# Tuning an antibody against a Fructobacillus acetyltransferase

The target is a GNAT family acetyltransferase from Fructobacillus, possibly a single domain of the protein. The site consists mostly of strands and loops and mixes aromatic, polar and charged side chains.

Target sequence: MQFISLNQNNHDYWETIYREAFPASERIAFQELKQKAANHDQIKMVVLVDGEQNVGIAYFVDIKEKAFVLYLAVDQSIRGRGIGGQTLSALKDHYPKGIILESESTLEGADNQQQRKARYHFYLKNGFIDTKKITHNMGRDFHLLTTNLACSVADYLSSMKILGQRTSVT

Starting antibody Fv: VH: QVKLVQSGAEVKKPGASVKVSCKASGYNLRNLVAAWVRQAPGQGLEWIGEINVGDDTTNYAQKFQGRATMTADTSTSTVYMELSSLRSEDTAVYYCARRKQLRKTLDVWGQGTTVTVSS VL: DIQMTQSPSSLSASVGDRVTITCQASQDINDRLNWYQQKPGKAPKLLIYYADTLKSGVPSRFSGSGSGTDYTFTISSLQPEDIATYYCQQYLSYPWTFGGGTKVEIK

The predicted pose of the binder on its target:
């Protein structure tokens, strides 16, 4: 699986998958994401490619052998099981000291509670560990998950600072 | 497996141009960033520039601005580097290499193309 | 342009010796540095990226260190197959630039 930077041939694909995968309340404007990635070399905005086929998108901060993933989505038009797991495996290969991400809190009854639980359990099934920290940003609460407990709250906070996102951890 | 195969050796006179090809196999060329690096006899590596086929954009070292032109032909899965107004100091082995987009490393190299510029 | 000053330009050492090569950037490159090995008649081969991270399959006797403007490449115990020229390369800003190279030979 390959990580291909956003370009003139794939930017429509990236935006399409992004809008399909994330509701407007979770979305930073596409042009803002594009500009931040262009101006900060630690910010990676990529299409995920398996062979010659686009299979998804990611937006993350590269902290050398670690990464904080802000957005990750598999192309829903791909019907094969395991593309999500293959994507996480590819990220783990590039970031052997750990991946950090946020999954919407499952602790409160929300309209999309079943989707939140399904996403949370998907990450746990794929080797993520719940740090037991709760993050708050964009008016929402998240579980802070990692593949390696050596990934610190400081790694998360520095990544959010690079992204220009205000956040707090409890 | 990604493979880069370059065109054969060239002998040119001063003032001529040379166009070196680099054919990529096992890879969608639209996802390629190809760097060009040269090495004069007994000398170090010199970055000429790169072409991002996905953006149709190029970056050249200032020394080669106006003389180097990098292009791509997706129908033949081939990238090209043309160097004009050749001088004897352009005698070198010219390499194409894939530049990875996440780690920005030159991880797959062509075999090199020897260009000799002599009067 | 970011200039990369690599030293020494050549060295000779015995099998088993520790070999150290330095690379100095004309400005802070924030670890955006690769190290390549080139054997005679061959294309260069990546050994180390991001200043200190070994590429998969590279022997552990190779290492990189440093930060800011000053970077070091080390072979902890020189082997006969390590006869090559070594290059640093920065990728912080265009144009990408290489150091002048260090030719390593066995005494």
């Amino acid at each position: 699986m390959q990580f291909i930077s956003l370009n003139q041939n794939n930017h429509d694909y990236w935006e399409t998958i992004y809008r399909e995968a994330f509701p407007a309340s979770e979305r930073i404007a596409f042009q803002e994401l594009k500009q931040k990635a262009a101006n900060h070399d630690q910010i990676k905005m990529v299409v995920l490619v398996d062979g010659e086929q686009n299979v998804g998108i990611a937006y993350f901060v590269d902290i050398k052998e670690k990464a904080f993933v802000l957005y990750l989505a598999v192309d829903q038009s791909i019907r094969g099981r395991g593309i999500g797991g293959q994507t996480l495996s590819a990220l783990k290969d590039h970031y052997p000291k750990g991946i950090i991400l946020e999954s919407e809190s499952t602790l409160e009854g929300a309209d999309n509670q079943q989707q939140r639980k399904a996403r949370y359990h998907f990450y746990l099934k794929n080797g993520f560990i719940d740090t037991k920290k709760i993050t708050h940003n964009m008016g929402r609460d998240f579980h802070l998950l990692t593949t390696n407990l050596a990934c610190s709250v400081a790694d998360y906070l520095s990544s959010m600072k690079i992204l220009g996102q205000r956040t707090s951890v409890t | 497996q990604v493979k880069l195969v370059q065109s054969g050796a060239e002998v040119k006179k001063p003032g001529a141009s040379v166009k070196v090809s680099c054919k990529a196999s096992g890879y969608n060329l639209r996802n390629l960033v190809a760097a060009w690096v040269r090495q004069a006899p007994g000398q170090g590596l010199e970055w000429i520039g790169e072409i991002n086929v996905g953006d149709d954009t190029t970056n050249y070292a200032q020394k080669f601005q106006g003389r180097a032109t990098m292009t791509a032909d997706t129908s033949t899965s081939t990238v090209y580097m043309e160097l004009s107004s050749l001088r004897s100091e352009d005698t070198a082995v010219y390499y194409c290499a894939r530049r990875k987009q996440l780690r920005k490393t030159l991880d797959v190299w062509g075999q090199g193309t020897t260009v000799t510029v002599s009067s | 342009d970011i200039q990369m000053t690599q030293s020494p330009s050549s060295l000779s050492a015995s099998v088993g010796d520790r070999v150290t090569i330095t690379c100095q950037a004309s400005q802070d490159i924030n670890d955006r540095l690769n190290w390549y090995q080139q054997k005679p008649g061959k294309a260069p081969k990546l050994l180390i990226y991001y200043a200190d991270t070994l590429k998969s399959g590279v022997p552990s006797r190779f290492s990189g260190s440093g930060s800011g403007t000053d970077y070091t490449f080390t072979i902890s115990s020189l082997q006969p197959e390590d006869i090559a020229t070594y290059y640093c390369q920065q990728y912080l800003s265009y144009p990408w630039t290489f150091g002048g190279g260090t030719k390593v030979e066995i005494k």

Every effect on binding described here, like every structure, is predicted by computation rather than measured. Numbering is sequential along each chain. Antibody residues are marked heavy or light, and all others belong to the target. Each mutant is compared with the parent sequence, the best design so far.

## Heavy Asp55Thr/Leu102Asp

Heavy Asp55 touches Asn7 and hydrogen-bonds to the Gln8 backbone. Heavy Leu102 nestles among Phe3, Lys44, Phe60 and His94, its backbone hydrogen-bonded to Lys44. The mutant ranks far worse and is dropped. It cannot be placed reliably on the target. Burying a carboxylate among aromatic rings is plausibly costly, although the two substitutions are not separated.

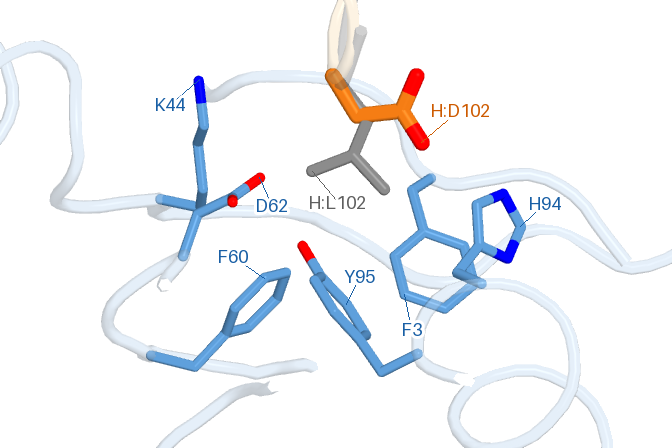
Heavy Leu102Asp overlaid on the parent pose, with the old side chain gray, the new orange, and target Phe3, Lys44, Phe60 and His94 blue. Dashes in these pictures mark polar contacts in a single prediction; the text goes by what most predictions agree on, which may be fewer bonds.

## Light Thr53Val

Light Thr53, in CDR-L2, rests against Glu65. The substitution is computed to be favorable and enters the parent sequence. Valine keeps that contact, so the contacts alone do not explain the gain.

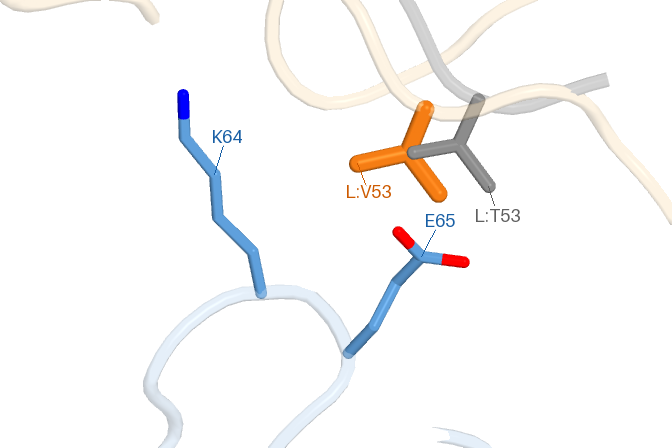
Light Thr53Val beside target Lys64 and Glu65.

## Light Tyr50Arg

Light Tyr50, also in CDR-L2, lies against Lys64. This mutant underperforms badly in silico and is discarded. Arginine still touches Lys64 and forms a salt bridge with Asp62, but heavy Arg103 loses its bonds to both, and heavy Leu102 loses His94. The two arginines may compete for one carboxylate.

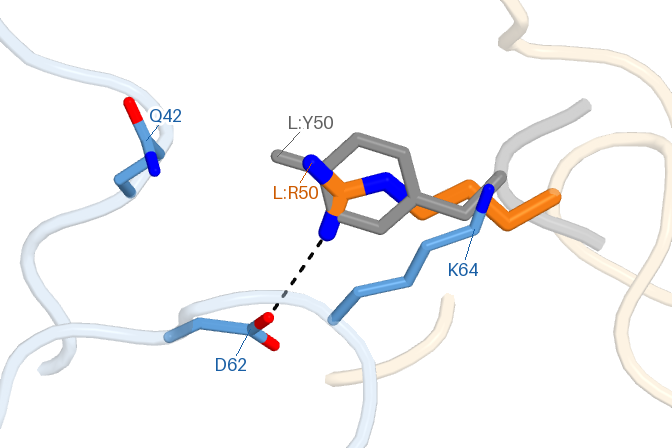
Light Tyr50Arg with target Gln42, Asp62 and Lys64.

## Heavy Arg103Lys

In CDR-H3, heavy Arg103 pairs with Asp62, touches Tyr95 and hydrogen-bonds to the backbones of Lys64 and His94. Lysine is superior by the score and is carried forward. It retains all of these except the His94 bond, while heavy Gln101 loses its packing against Ser5. Perhaps the smaller charged group fits more easily, but no new contact accounts for the improvement.

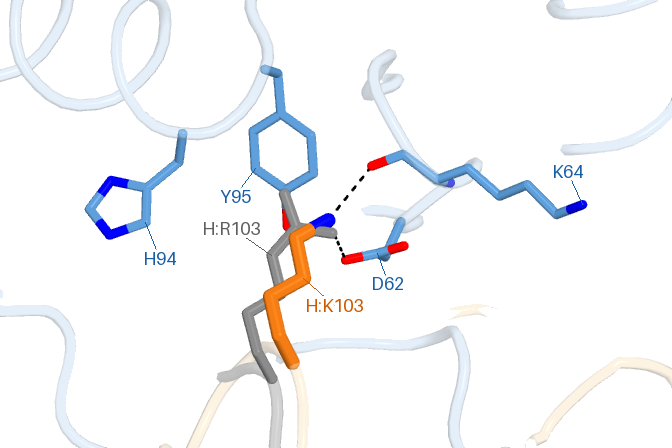
Heavy Arg103Lys among target Asp62, Lys64, His94 and Tyr95.

## Heavy Asp55Gly

Heavy Asp55, in CDR-H2, now touches both Asn7 and Gln8 and bonds to the latter's backbone. The ranking hardly moves, so the parent sequence stays. Glycine only grazes Asn7 and Asn9, but heavy Asp56 gains a hydrogen bond to Asn9, which may compensate.

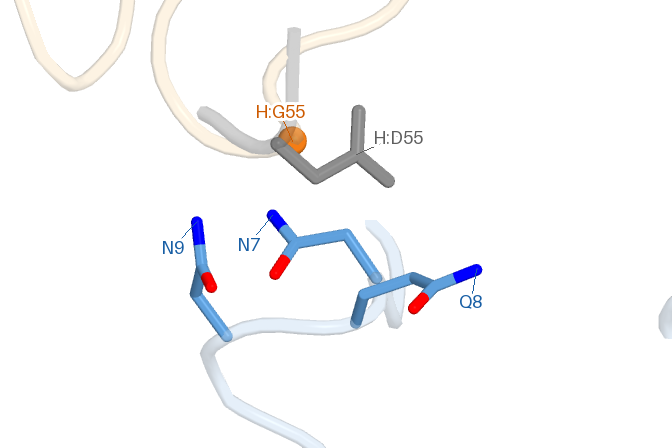
Heavy Asp55Gly near target Asn7, Gln8 and Asn9.

## Heavy Tyr27Asn

Heavy Tyr27, in CDR-H1, leans on Gln2 and hydrogen-bonds to it. The substitution is computed to be roughly neutral and is not kept. Asparagine scarcely reaches Gln2. Its neighbors possibly offset the loss: heavy Asn28 now hydrogen-bonds to Gln2, and heavy Arg30 forms a salt bridge with Glu52.

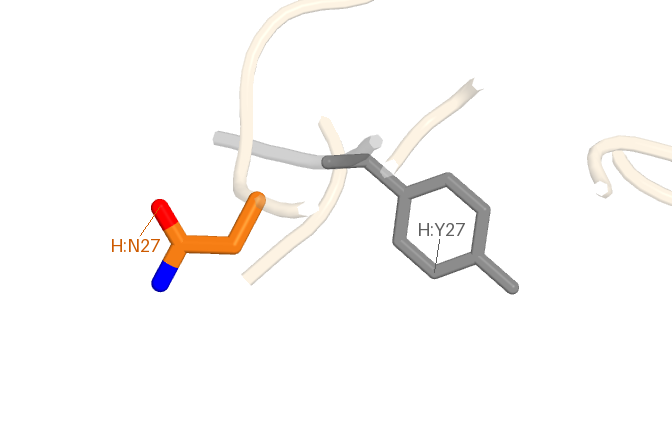
Heavy Tyr27Asn, with the old binder overlaid on the new pose and no target residue near enough to draw.

## Heavy Leu102Asn/light Asp52Gln

Heavy Leu102 occupies the patch around Phe3 and Phe60, while light Asp52 makes a salt bridge with Lys64. The pair is expected to hurt greatly and is rejected. No dependable complex emerges. A polar amide on a greasy surface, the lost charge pair, or both could be responsible.

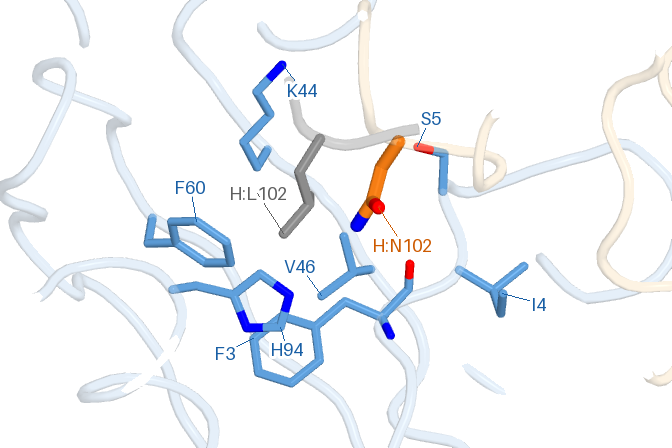
Heavy Leu102Asn overlaid on the parent pose, near target Phe3, Lys44, Phe60 and His94.

## Light Tyr50Leu/Asp52Glu

Both original residues engage Lys64, light Tyr50 through packing and light Asp52 through charge. By the score, the mutant is far inferior, leaving the parent sequence unchanged. Its placement is uncertain. Since glutamate preserves the charge, the likelier problems are its extra length or the missing aromatic ring.

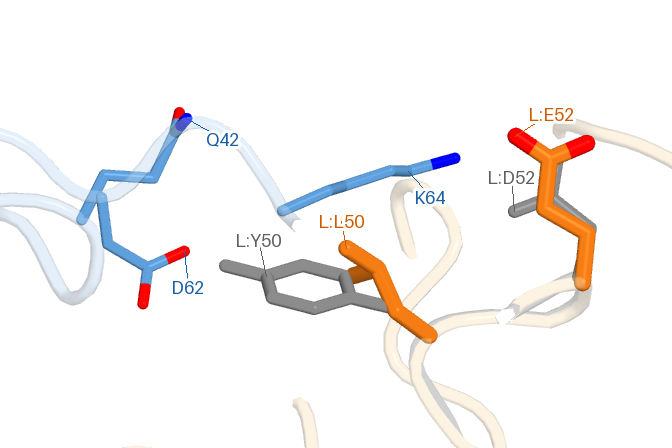
Light Tyr50Leu/Asp52Glu overlaid on the parent pose, with target Gln42, Asp62 and Lys64.

## Heavy Asp55Asn/light Arg32Tyr

Heavy Asp55 contacts Asn7 and Gln8, and light Arg32, in CDR-L1, forms a salt bridge with Asp41. This combination ranks much worse and is set aside. Asparagine preserves the Asn7 contact and the Gln8 bond, whereas tyrosine only brushes Asp41. Light Val53 also loses a contact it has in the parent, with Lys64.

New contacts appear: heavy Lys104 pairs with Asp41, heavy Gly54 bonds to the Gln8 backbone, and heavy Gln101 packs against Ser5 again. Losing the original salt bridge may outweigh them, though neither substitution is tested alone.

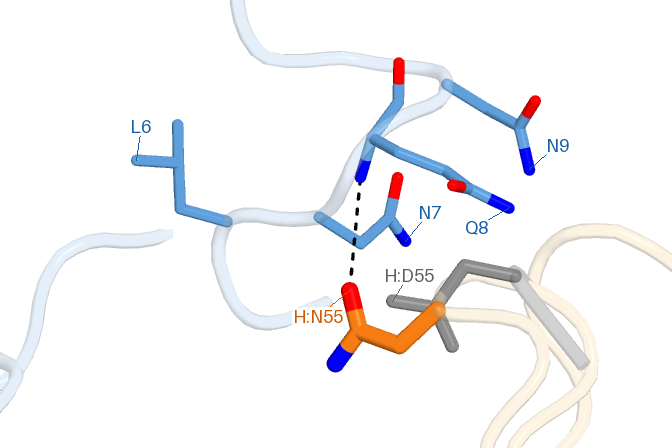
Heavy Asp55Asn beside target Asn7, Gln8 and Asn9.

## Heavy Arg30Leu/Leu102Val

Heavy Arg30, in CDR-H1, has no lasting target contact, while heavy Leu102 touches Phe3, Lys44, Phe60 and His94. In silico, the mutant outperforms the parent sequence and replaces it. Heavy Leu30 reaches Asn9, and the hydrogen bond from heavy Gly54 to Asn9 now joins their backbones. Heavy Val102 gives up His94 but keeps the other contacts, probably because it remains hydrophobic. Either substitution could supply the gain.

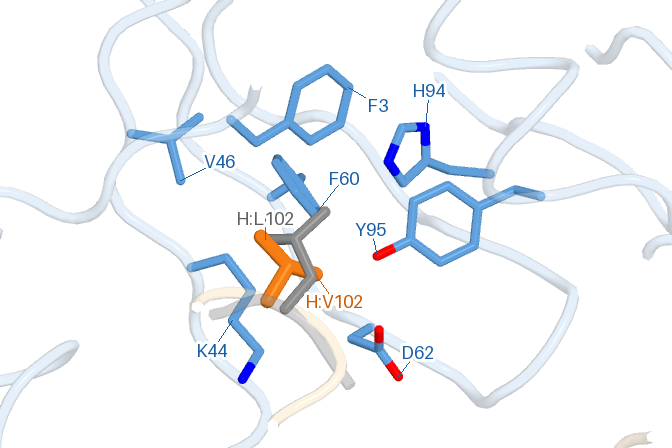
Heavy Leu102Val among target Phe3, Lys44, Phe60 and His94.

## Heavy Lys104Thr

Heavy Lys104, in CDR-H3, sits near the similarly charged Lys44. The mutant ranks about level, and lysine stays. Threonine makes no persistent contact, and heavy Val102 stops packing against Lys44, which may cancel any relief from repulsion.

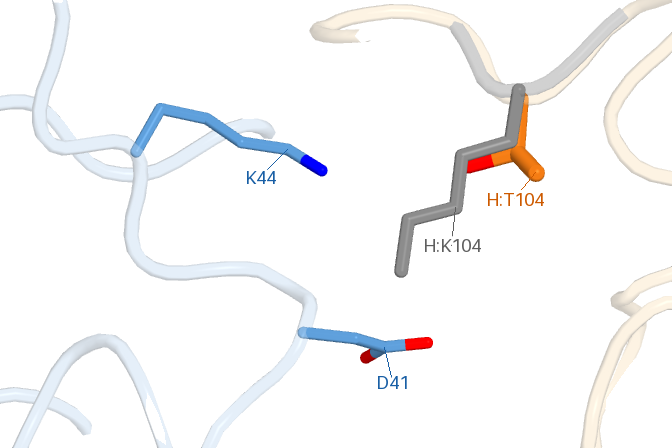
Heavy Lys104Thr near target Asp41 and Lys44.

## Light Arg32Gly/Tyr50Trp

Light Arg32 pairs with Asp41, and light Tyr50 flanks Lys64. Together the substitutions are computed to be highly unfavorable, and neither is kept. The model finds no convincing binding arrangement. Glycine cannot form the salt bridge and tryptophan may be too bulky, but their separate effects are unknown.

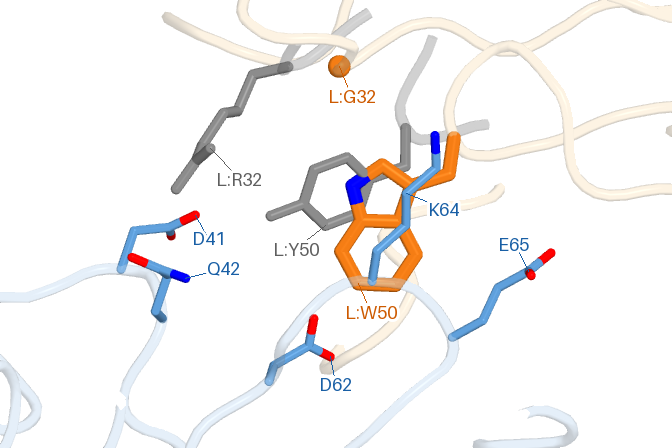
Light Arg32Gly/Tyr50Trp with target Asp41, Asp62 and Lys64.

## Heavy Asp55Glu

Heavy Asp55 still touches Asn7 and bonds to the Gln8 backbone. Lengthening it is expected to make little difference, so aspartate remains. Glutamate reproduces both interactions, which, together with the glycine result, suggests a permissive position.

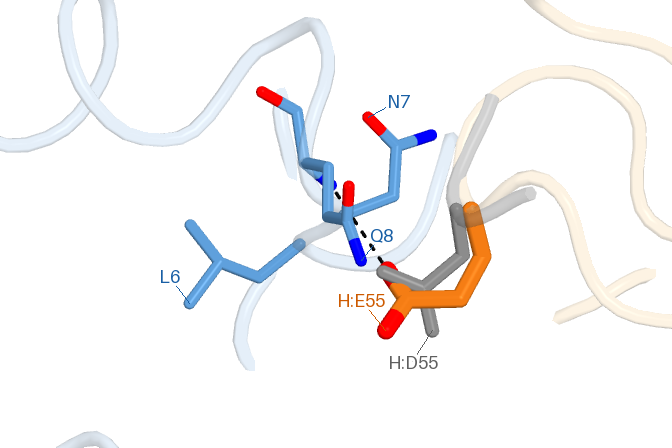
Heavy Asp55Glu beside target Leu6, Asn7 and Gln8.

## Heavy Gly54Trp

Heavy Gly54, in CDR-H2, shares a backbone-to-backbone hydrogen bond with Asn9. Tryptophan ranks far worse and is not adopted. It lies against Asn7 and Asn9, and its backbone still bonds to Asn9. However, heavy Leu30 loses Asn9, and heavy Asp55 loses Asn7 and Gln8. The large ring probably wedges the surfaces apart.

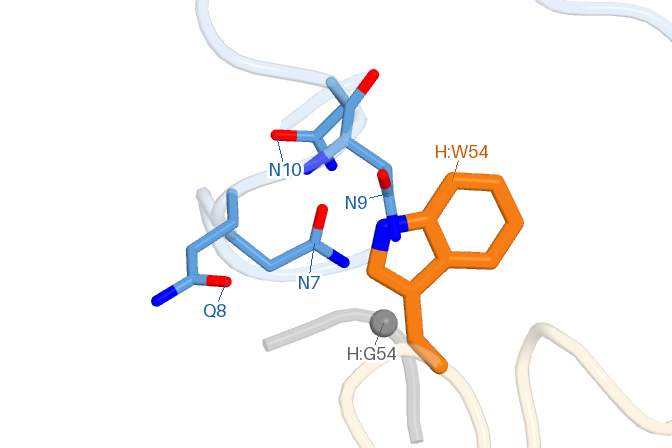
Heavy Gly54Trp with target Asn7, Gln8, Asn9 and Asn10.

## The resulting design

The best design combines heavy Arg30Leu/Leu102Val/Arg103Lys with light Thr53Val. It ranks far better than the start, and its interface is predicted with confidence.

Final sequence: VH: QVKLVQSGAEVKKPGASVKVSCKASGYNLLNLVAAWVRQAPGQGLEWIGEINVGDDTTNYAQKFQGRATMTADTSTSTVYMELSSLRSEDTAVYYCARRKQVKKTLDVWGQGTTVTVSS VL: DIQMTQSPSSLSASVGDRVTITCQASQDINDRLNWYQQKPGKAPKLLIYYADVLKSGVPSRFSGSGSGTDYTFTISSLQPEDIATYYCQQYLSYPWTFGGGTKVEIK

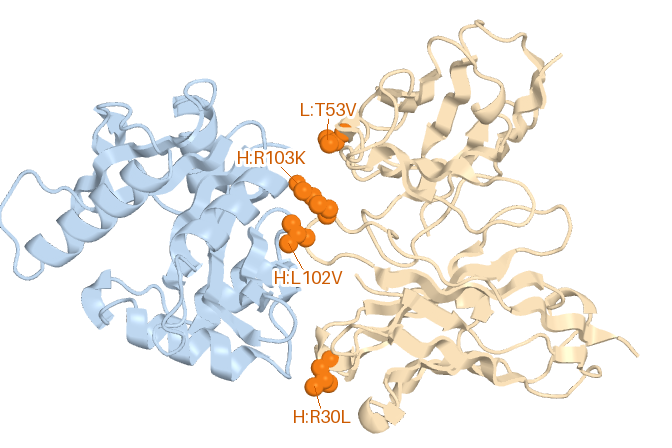
The whole final complex, with the target pale blue, the binder pale orange and the substituted side chains as orange spheres.

## What this target wants

The predictions favor an aliphatic side chain at heavy 102, against Phe3 and Phe60, and a positive charge at heavy 103, preferably lysine, facing Asp62. Beside them, heavy Gln101 holds Ile4 and Ser5. They also favor light Arg32 opposite Asp41, light Tyr50 with light Asp31 and Asp52 around Lys64, and light Val53 against Glu65. At Asn9, the preferred arrangement has a compact heavy Gly54 with heavy Leu30 nearby.

Heavy 27, 55 and 104 tolerate the single substitutions tried. The predictions argue against bulk at heavy 54 and arginine at light 50. Polar residues at heavy 102 and replacements at light 32 or 52 also look risky, although that evidence comes only from double mutants.